# Side-chain changes in a minibinder against a HicB-like antitoxin

The target was a protein annotated as containing a HicB-like antitoxin domain, and the sequence used may represent only one domain of it. Its binding site combined strands and adjoining loops with helical surfaces, and presented both hydrophobic and charged side chains. All structures were computed, and every statement about binding rests on a prediction of the interface rather than on a measurement.

Target sequence: MRLVSYTAVFDDSLNNKGEYTVTFPDVAGVVTDGNSFTEAIQNAQEALGLMLYDREELPKVTDQKTIEKANPDKLVTTIATDLDVIKNDVKEVSVKKNTRIPADLAKAAEEKGINFSAVLTEALKKELAKS

Starting minibinder, 91 residues: MKELVDALVERMEREGKEVIEYLIEKYEGVNEELIKLLEYLVRKSANSLREILEEAAKTKTPEEVEAVAEYKMEIKFESLEGLVISKVSNQ

Predicted structure:
Amino acid sequence: MRLVSYTAVFDDSLNNKGEYTVTFPDVAGVVTDGNSFTEAIQNAQEALGLMLYDREELPKVTDQKTIEKANPDKLVTTIATDLDVIKNDVKEVSVKKNTRIPADLAKAAEEKGINFSAVLTEALKKELAKS
Amino acid sequence: MKELVDALVERMEREGKEVIEYLIEKYEGVNEELIKLLEYLVRKSANSLREILEEAAKTKTPEEVEAVAEYKMEIKFESLEGLVISKVSNQ
Repeated sequence: MRLVSYTAVFDDSLNNKGEYTVTFPDVAGVVTDGNSFTEAIQNAQEALGLMLYDREELPKVTDQKTIEKANPDKLVTTIATDLDVIKNDVKEVSVKKNTRIPADLAKAAEEKGINFSAVLTEALKKELAKS
Repeated sequence: MKELVDALVERMEREGKEVIEYLIEKYEGVNEELIKLLEYLVRKSANSLREILEEAAKTKTPEEVEAVAEYKMEIKFESLEGLVISKVSNQ
């Protein structure tokens, strides 16, 4: 668990009402959006983590009140994310793409309710028993 | 309206792939793991875009729905470039 937090600015002036653009004054290059405040927070948490999970040095943290004073007409809140959770999610994306099962086979197995983990385990046990 | 939403979601996926190719050409150091992450993010965003546009369609004109989609694509594509810049410069 590697929890970090940064203050985000939610700007609804650029879009249709109820839509937000989200940026982080302390974290350059992070931009996202949401159709609701809740969605914008969730997307901001993900985007923050994706930007930072593999950095050795983290950006400075500016206190929320300072950012609020700089953005008086916008919603401002602090967003936390767990960089270890994000790091694991990124690894999981790479692993899934490196494991290839023909699409027709995967679909047929899912329709039959086959437990892929159980089948893989039994297949590995069988191969290991040959030695 | 259903056809417009379908076309915009397909456009998101198509333009997302074009943006990834553009970023690969523009920046050195875009490795296979980063490419896979970018492709995943485009597909995730396209899957959510349908729900966003279907909700917008309840109260918005087709032109307004298209504007929502274009805005969402612009923000997503900007975020992809920001991510690439960060990862290739080893910040």

The binder met the target through its second and third helices. Helix 2 lay against target residues including E46, L50, V90, V93 and K97, while helix 3 ran across target V31, T32 and D33 toward L50, M51, D54 and R55. Each candidate was made from, and compared with, the best design up to that point, here called the reference.

## L83Y

Binder L83, in helix 3, rested against target L50 and was changed to tyrosine. The predicted effect was negative, and the starting design remained the reference. The candidate could not be placed on the target with confidence, so its contacts were unknown. One possibility is that the longer ring and its hydroxyl fitted poorly where leucine had met a hydrophobic surface.

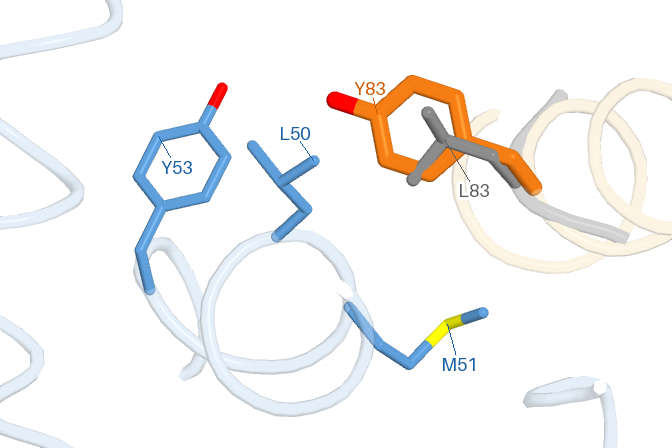
The L83Y change, with the old side chain in gray, the new one in orange and target L50, M51 and Y53 in blue. Dashes in these pictures mark polar contacts in a single prediction; the text counts only contacts that most of the models share.

## K87Q

Near the end of helix 3, binder K87 formed a salt bridge with target D54 and hydrogen bonds to the backbone of target L50 and M51. With glutamine in its place, predicted affinity was lower, and lysine was retained. No reliable arrangement of the complex emerged. Glutamine is shorter and uncharged, so it probably could not serve both the carboxylate and the backbone carbonyls as lysine had.

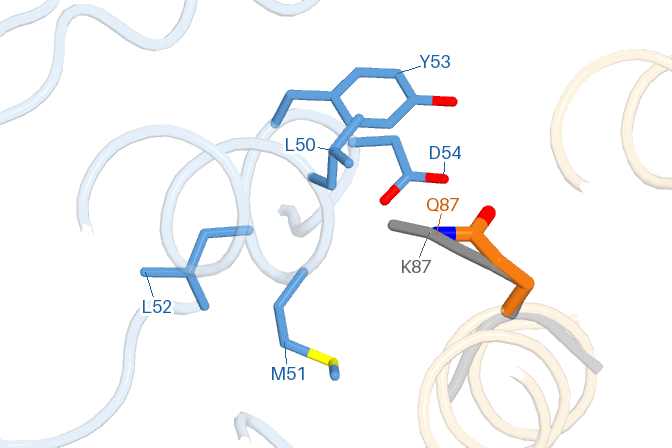
K87Q, superimposed on the reference pose, with target residues L50 to D54.

## K36Y and Q91D

This candidate put tyrosine in place of binder K36, a helix 2 residue that touched target K97 and hydrogen-bonded to N98. It also put aspartate in place of the binder's terminal Q91, which had no consistent target contact. The pair was predicted to be damaging and was set aside. The binding geometry was too uncertain to interpret, and the loss could not be assigned to either change.

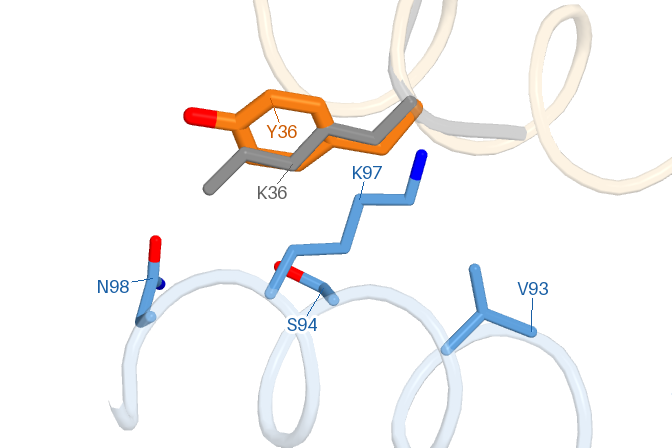
K36Y, superimposed on the reference pose, with target V93, S94, K97 and N98.

## K36A

Binder K36 was next shortened to alanine, removing the long side chain that reached target K97 and N98. The change was predicted to boost binding greatly, and this candidate became the reference. A36 only grazed target V93, S94 and K97, so added packing was an unlikely explanation. More plausibly, alanine removed bulk and a positive charge from beside target K97 while supporting the binder's helix.

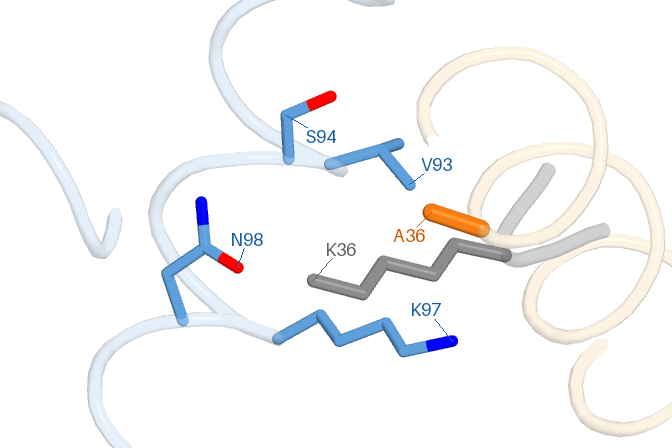
K36A beside target V93, S94, K97 and N98.

## A36G

Glycine at binder position 36 took away the methyl group that lightly touched target V93, S94 and K97. This candidate was expected to be a much weaker binder, so alanine stayed. G36 kept only a faint contact with target V93. Because the lost contacts had been slight, the penalty may have owed more to glycine's flexibility and poor helix propensity.

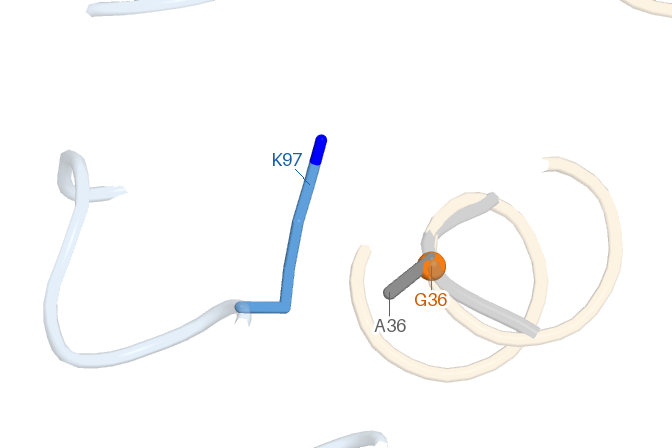
A36G near target K97, with the reference binder superimposed on the new pose.

## A36S and E78F

Binder A36, in light contact with target V93, S94 and K97, became serine, while binder E78, lying against target V31 from helix 3, became phenylalanine. The predicted effect was strongly negative, and neither change was kept. Both new residues retained the old partners, but the binder shifted: its Y71 and I75 gained contacts with target L14 and T21, respectively, and its K72 lost a hydrogen bond to target N35. Serine's weaker helix propensity, the bulk of the ring, or both could have been responsible.

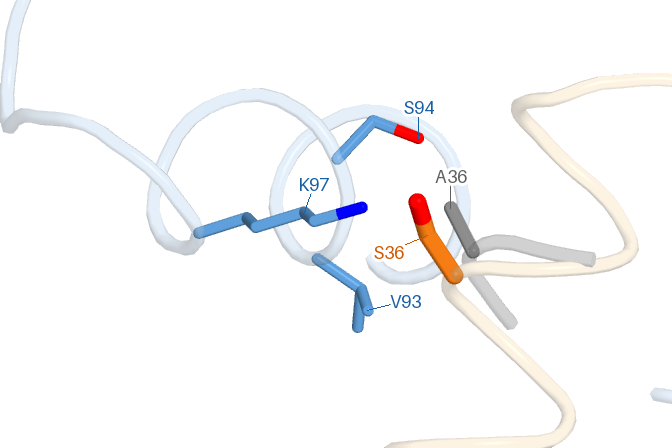
A36S beside target V93, S94 and K97.

## S79F

Binder S79, a small polar residue in helix 3 that touched target V31, was changed to phenylalanine. Predicted affinity was higher, and the reference now carried K36A and S79F. The ring reached target V30, A47, L50 and M51, although binder S86 lost its contact with M51. Phenylalanine appeared to fill a hydrophobic hollow between a target loop and helix that serine had left largely empty.

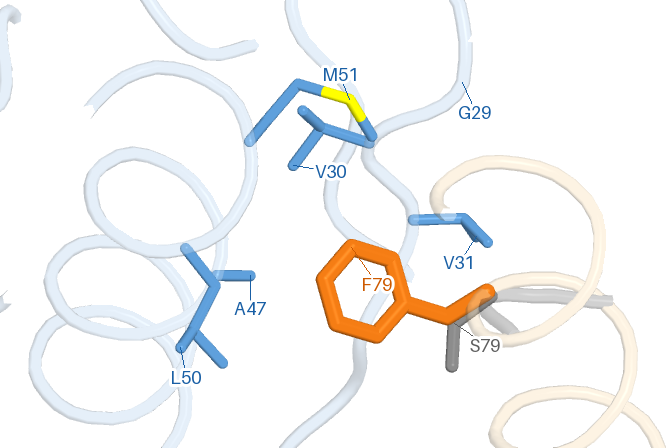
S79F among target G29, V30, V31, A47, L50 and M51.

## I75Q

One helical turn earlier, binder I75 lay across target V31, T32 and D33. Replacing it with glutamine was predicted to diminish binding sharply, and the reference stood. Q75 made only glancing contacts with target T21, V31 and D33, suggesting that a flexible, polar side chain could not reproduce the close packing of isoleucine.

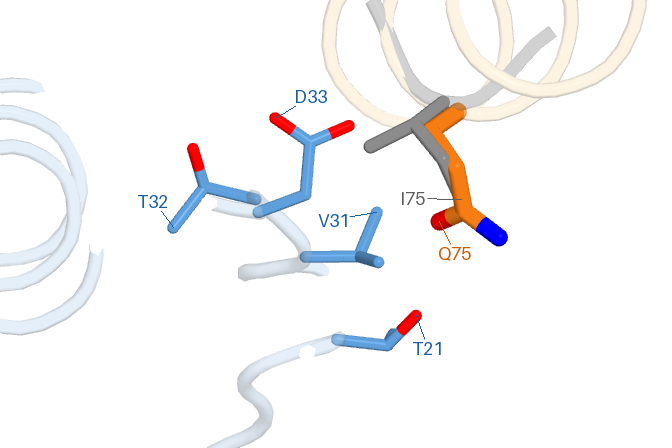
I75Q with target T21, V31, T32 and D33.

## G82R

Arginine replaced binder G82, a helix 3 residue that scarcely reached target G29 and M51. The change was predicted to be tolerated, with no clear advantage, and was not adopted. R82 settled against target G29 and V31, and binder K76 gained a hydrogen bond to target T32. The cost of ordering a long side chain may have offset these contacts.

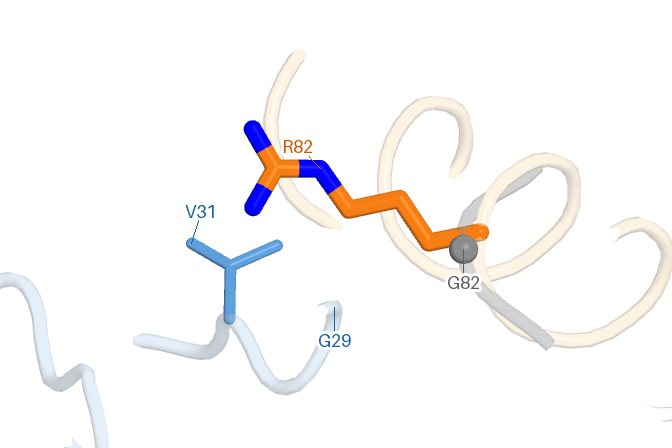
G82R beside target G29 and V31.

## F79I

Binder F79, whose ring contacted target V30, A47, L50 and M51, was changed to isoleucine. Predicted affinity was much lower, and phenylalanine was retained. I79 touched target V31 and T32 instead. Binder S86 regained target M51, but binder K72 lost its packing against target D33, as did binder I75 against V31 and T32. The shorter, branched side chain apparently failed to reach the hollow and disturbed its neighbors.

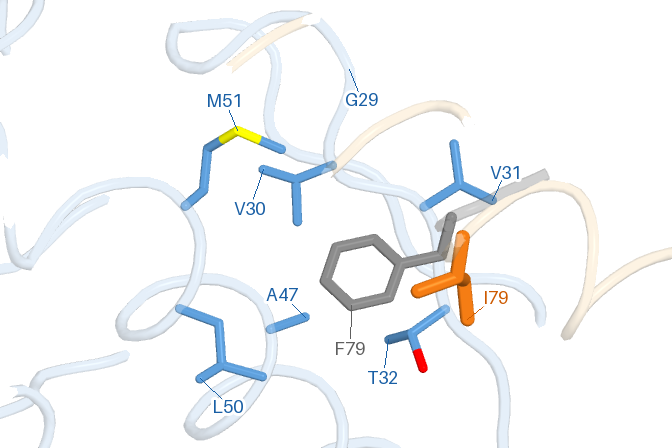
F79I with target residues G29 to T32, A47, L50 and M51.

## E78Y

Tyrosine was substituted for binder E78, which leaned on target V31. The predicted effect was neutral, leaving the reference unchanged. Y78 touched the same valine, and binder K87 gained a contact with target Y53. The negative charge at position 78 therefore seemed dispensable. This also hinted that serine had contributed to the loss with A36S and E78F, although both the ring and the reference differed.

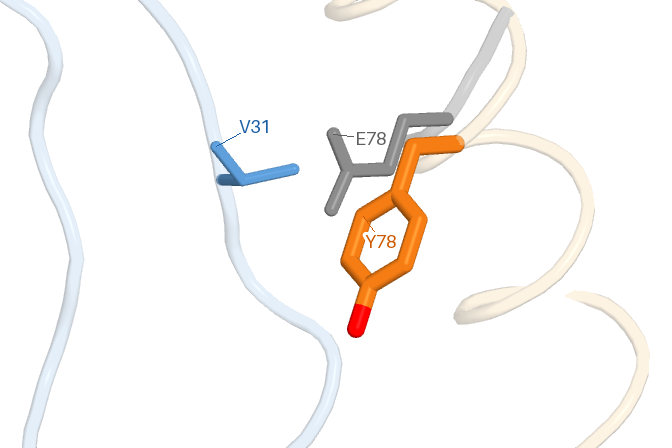
E78Y next to target V31.

## I75M

Methionine took the place of binder I75 over target V31, T32 and D33. The candidate was expected to be a weaker binder and was not carried forward. M75 held on to only D33 of these partners. Since methionine is also hydrophobic, the compact, branched shape of isoleucine probably mattered as well as its nonpolar character.

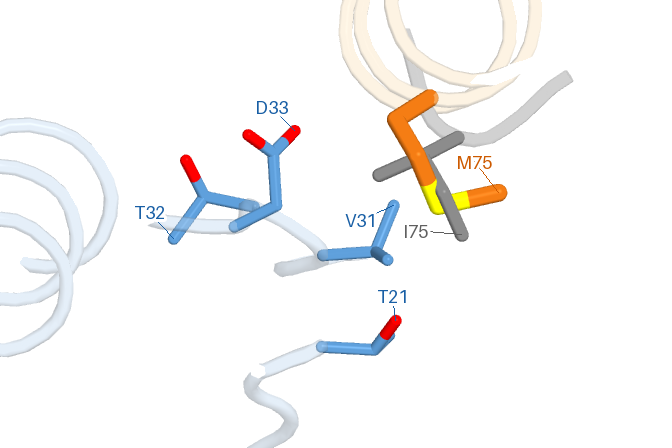
I75M with target T21, V31, T32 and D33.

## F79T

Binder F79 was changed to threonine, removing the ring from among target V30, A47, L50 and M51. This was predicted to be highly damaging, and F79 stayed. T79 hydrogen-bonded to the backbone of target V31, and binder S86 again touched target M51. However, binder I75 and E78 no longer packed against V31, nor binder K72 against target D33. As with serine and isoleucine, the side chain was probably too short to fill the hollow, and the hydrogen bond did not compensate.

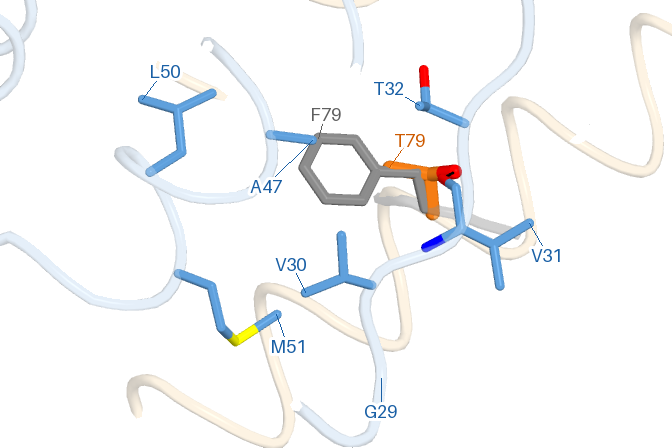
F79T with target residues G29 to T32, A47, L50 and M51.

## K60T and I75N

Binder K60, a loop residue that brushed target N16, became threonine, and binder I75, spanning target V31, T32 and D33, became asparagine. Together the changes were predicted to diminish binding, and both were dropped. T60 had no persistent target contact, while N75 touched V31 and hydrogen-bonded to D33. Reduced packing at position 75 would agree with the earlier substitutions there, but the two effects were not separated.

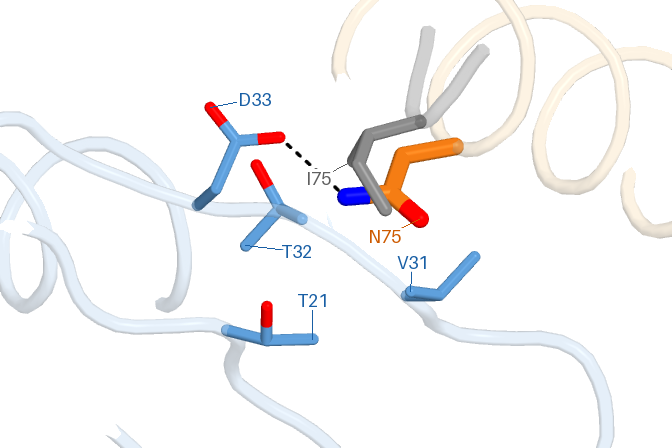
I75N with target T21, V31, T32 and D33.

## S48R and K72H

Arginine replaced binder S48, a helix 2 residue without a steady target partner. Histidine replaced binder K72 in helix 3, which had formed a salt bridge with target D33 and a hydrogen bond to target N35. The combination was predicted to be advantageous, and both changes joined the reference.

R48 formed a salt bridge with target E39, and H72 hydrogen-bonded to target D33. Elsewhere, binder R43 gained a salt bridge with target E110, and binder K76 a hydrogen bond to target T32. Better pairing with acidic target residues was a plausible cause, although neither change could be credited alone.

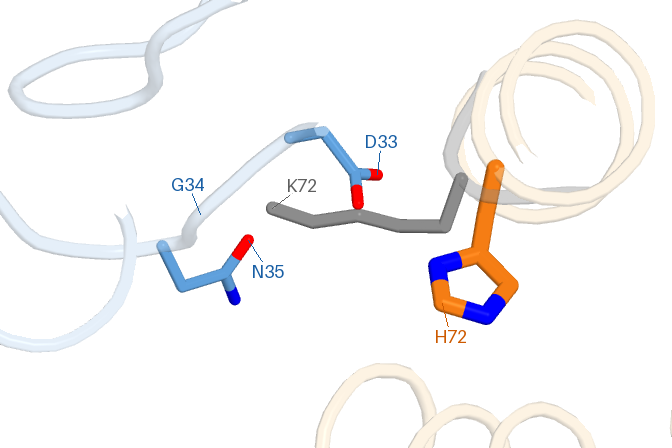
K72H beside target D33, G34 and N35.

## G82R with R48 and H72 present

Binder G82, still only just in reach of target G29 and M51, was again changed to arginine. Predicted affinity was essentially unchanged, so glycine remained. R82 lay against target G29, while binder R43 lost its salt bridge with target E110 and binder F79 lost a contact it had with target V31 in this reference. In both settings, position 82 seemed to accommodate arginine without benefiting from it.

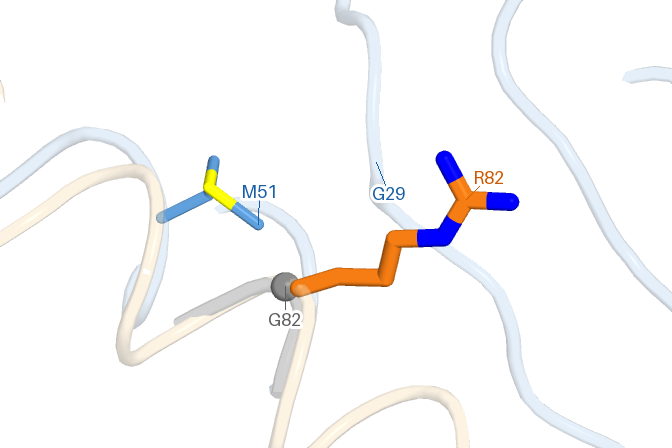
G82R beside target G29 and M51.

## I75S

Serine was substituted for binder I75, which covered target V31, T32 and D33. The predicted effect was large and negative, and isoleucine was kept. S75 hydrogen-bonded to target D33, and binder H72 to target N35. Binder K76 and R43 lost their salt bridges with target D33 and E110, respectively, and binder E33 lost contact with target V90. The small polar residue probably left the strand poorly covered, with consequences across the interface.

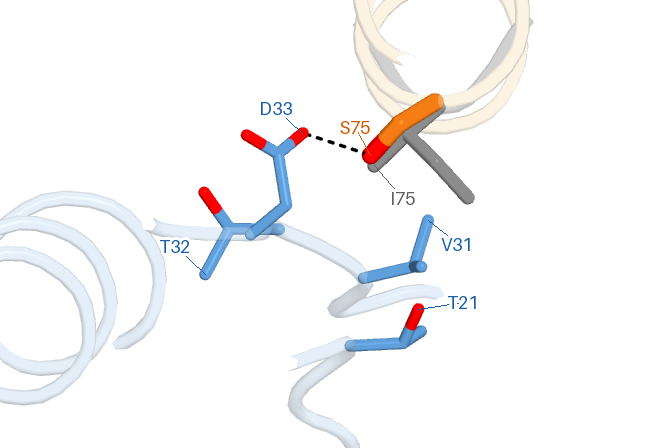
I75S with target T21, V31, T32 and D33.

## The design carrying K36A, S48R, K72H and S79F

The best design of the series combined K36A, S48R, K72H and S79F. Its interface was modelled with confidence, and it was expected to be a much stronger binder than the starting design.

Final sequence: MKELVDALVERMEREGKEVIEYLIEKYEGVNEELIALLEYLVRKSANRLREILEEAAKTKTPEEVEAVAEYHMEIKFEFLEGLVISKVSNQ

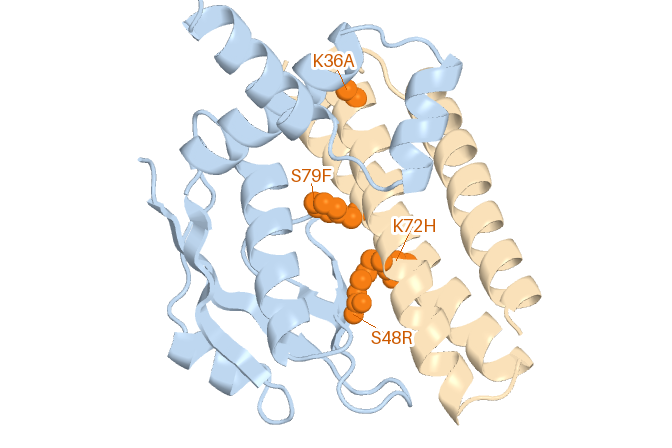
The whole final complex, with the target in pale blue, the binder in pale orange and the side chains that differ from the start as orange spheres.

The predictions favored a closely fitted hydrophobic center on binder helix 3. Phenylalanine at position 79 reached target V30, A47, L50 and M51, isoleucine at 75 covered target V31 to D33, and leucine at 83 met target L50 and M51. On helix 2, they favored small, helix-forming alanine at position 36, opposite target K97. Binder L37, Y40 and L41 added further packing but were never varied.

Around this center, the predictions favored polar residues matched to acidic partners: binder K87 with target D54 and the nearby backbone, and binder R48 and H72, assessed only together, with target E39 and D33. Binder positions 78 and 82 accepted tyrosine and arginine, respectively, without predicted gain. The predictions argued against glycine or lysine at binder position 36, polar residues or methionine at 75, short side chains at 79, tyrosine at 83 and glutamine at 87. At positions 75 and 79 in particular, they disfavored trading hydrophobic packing for a hydrogen bond.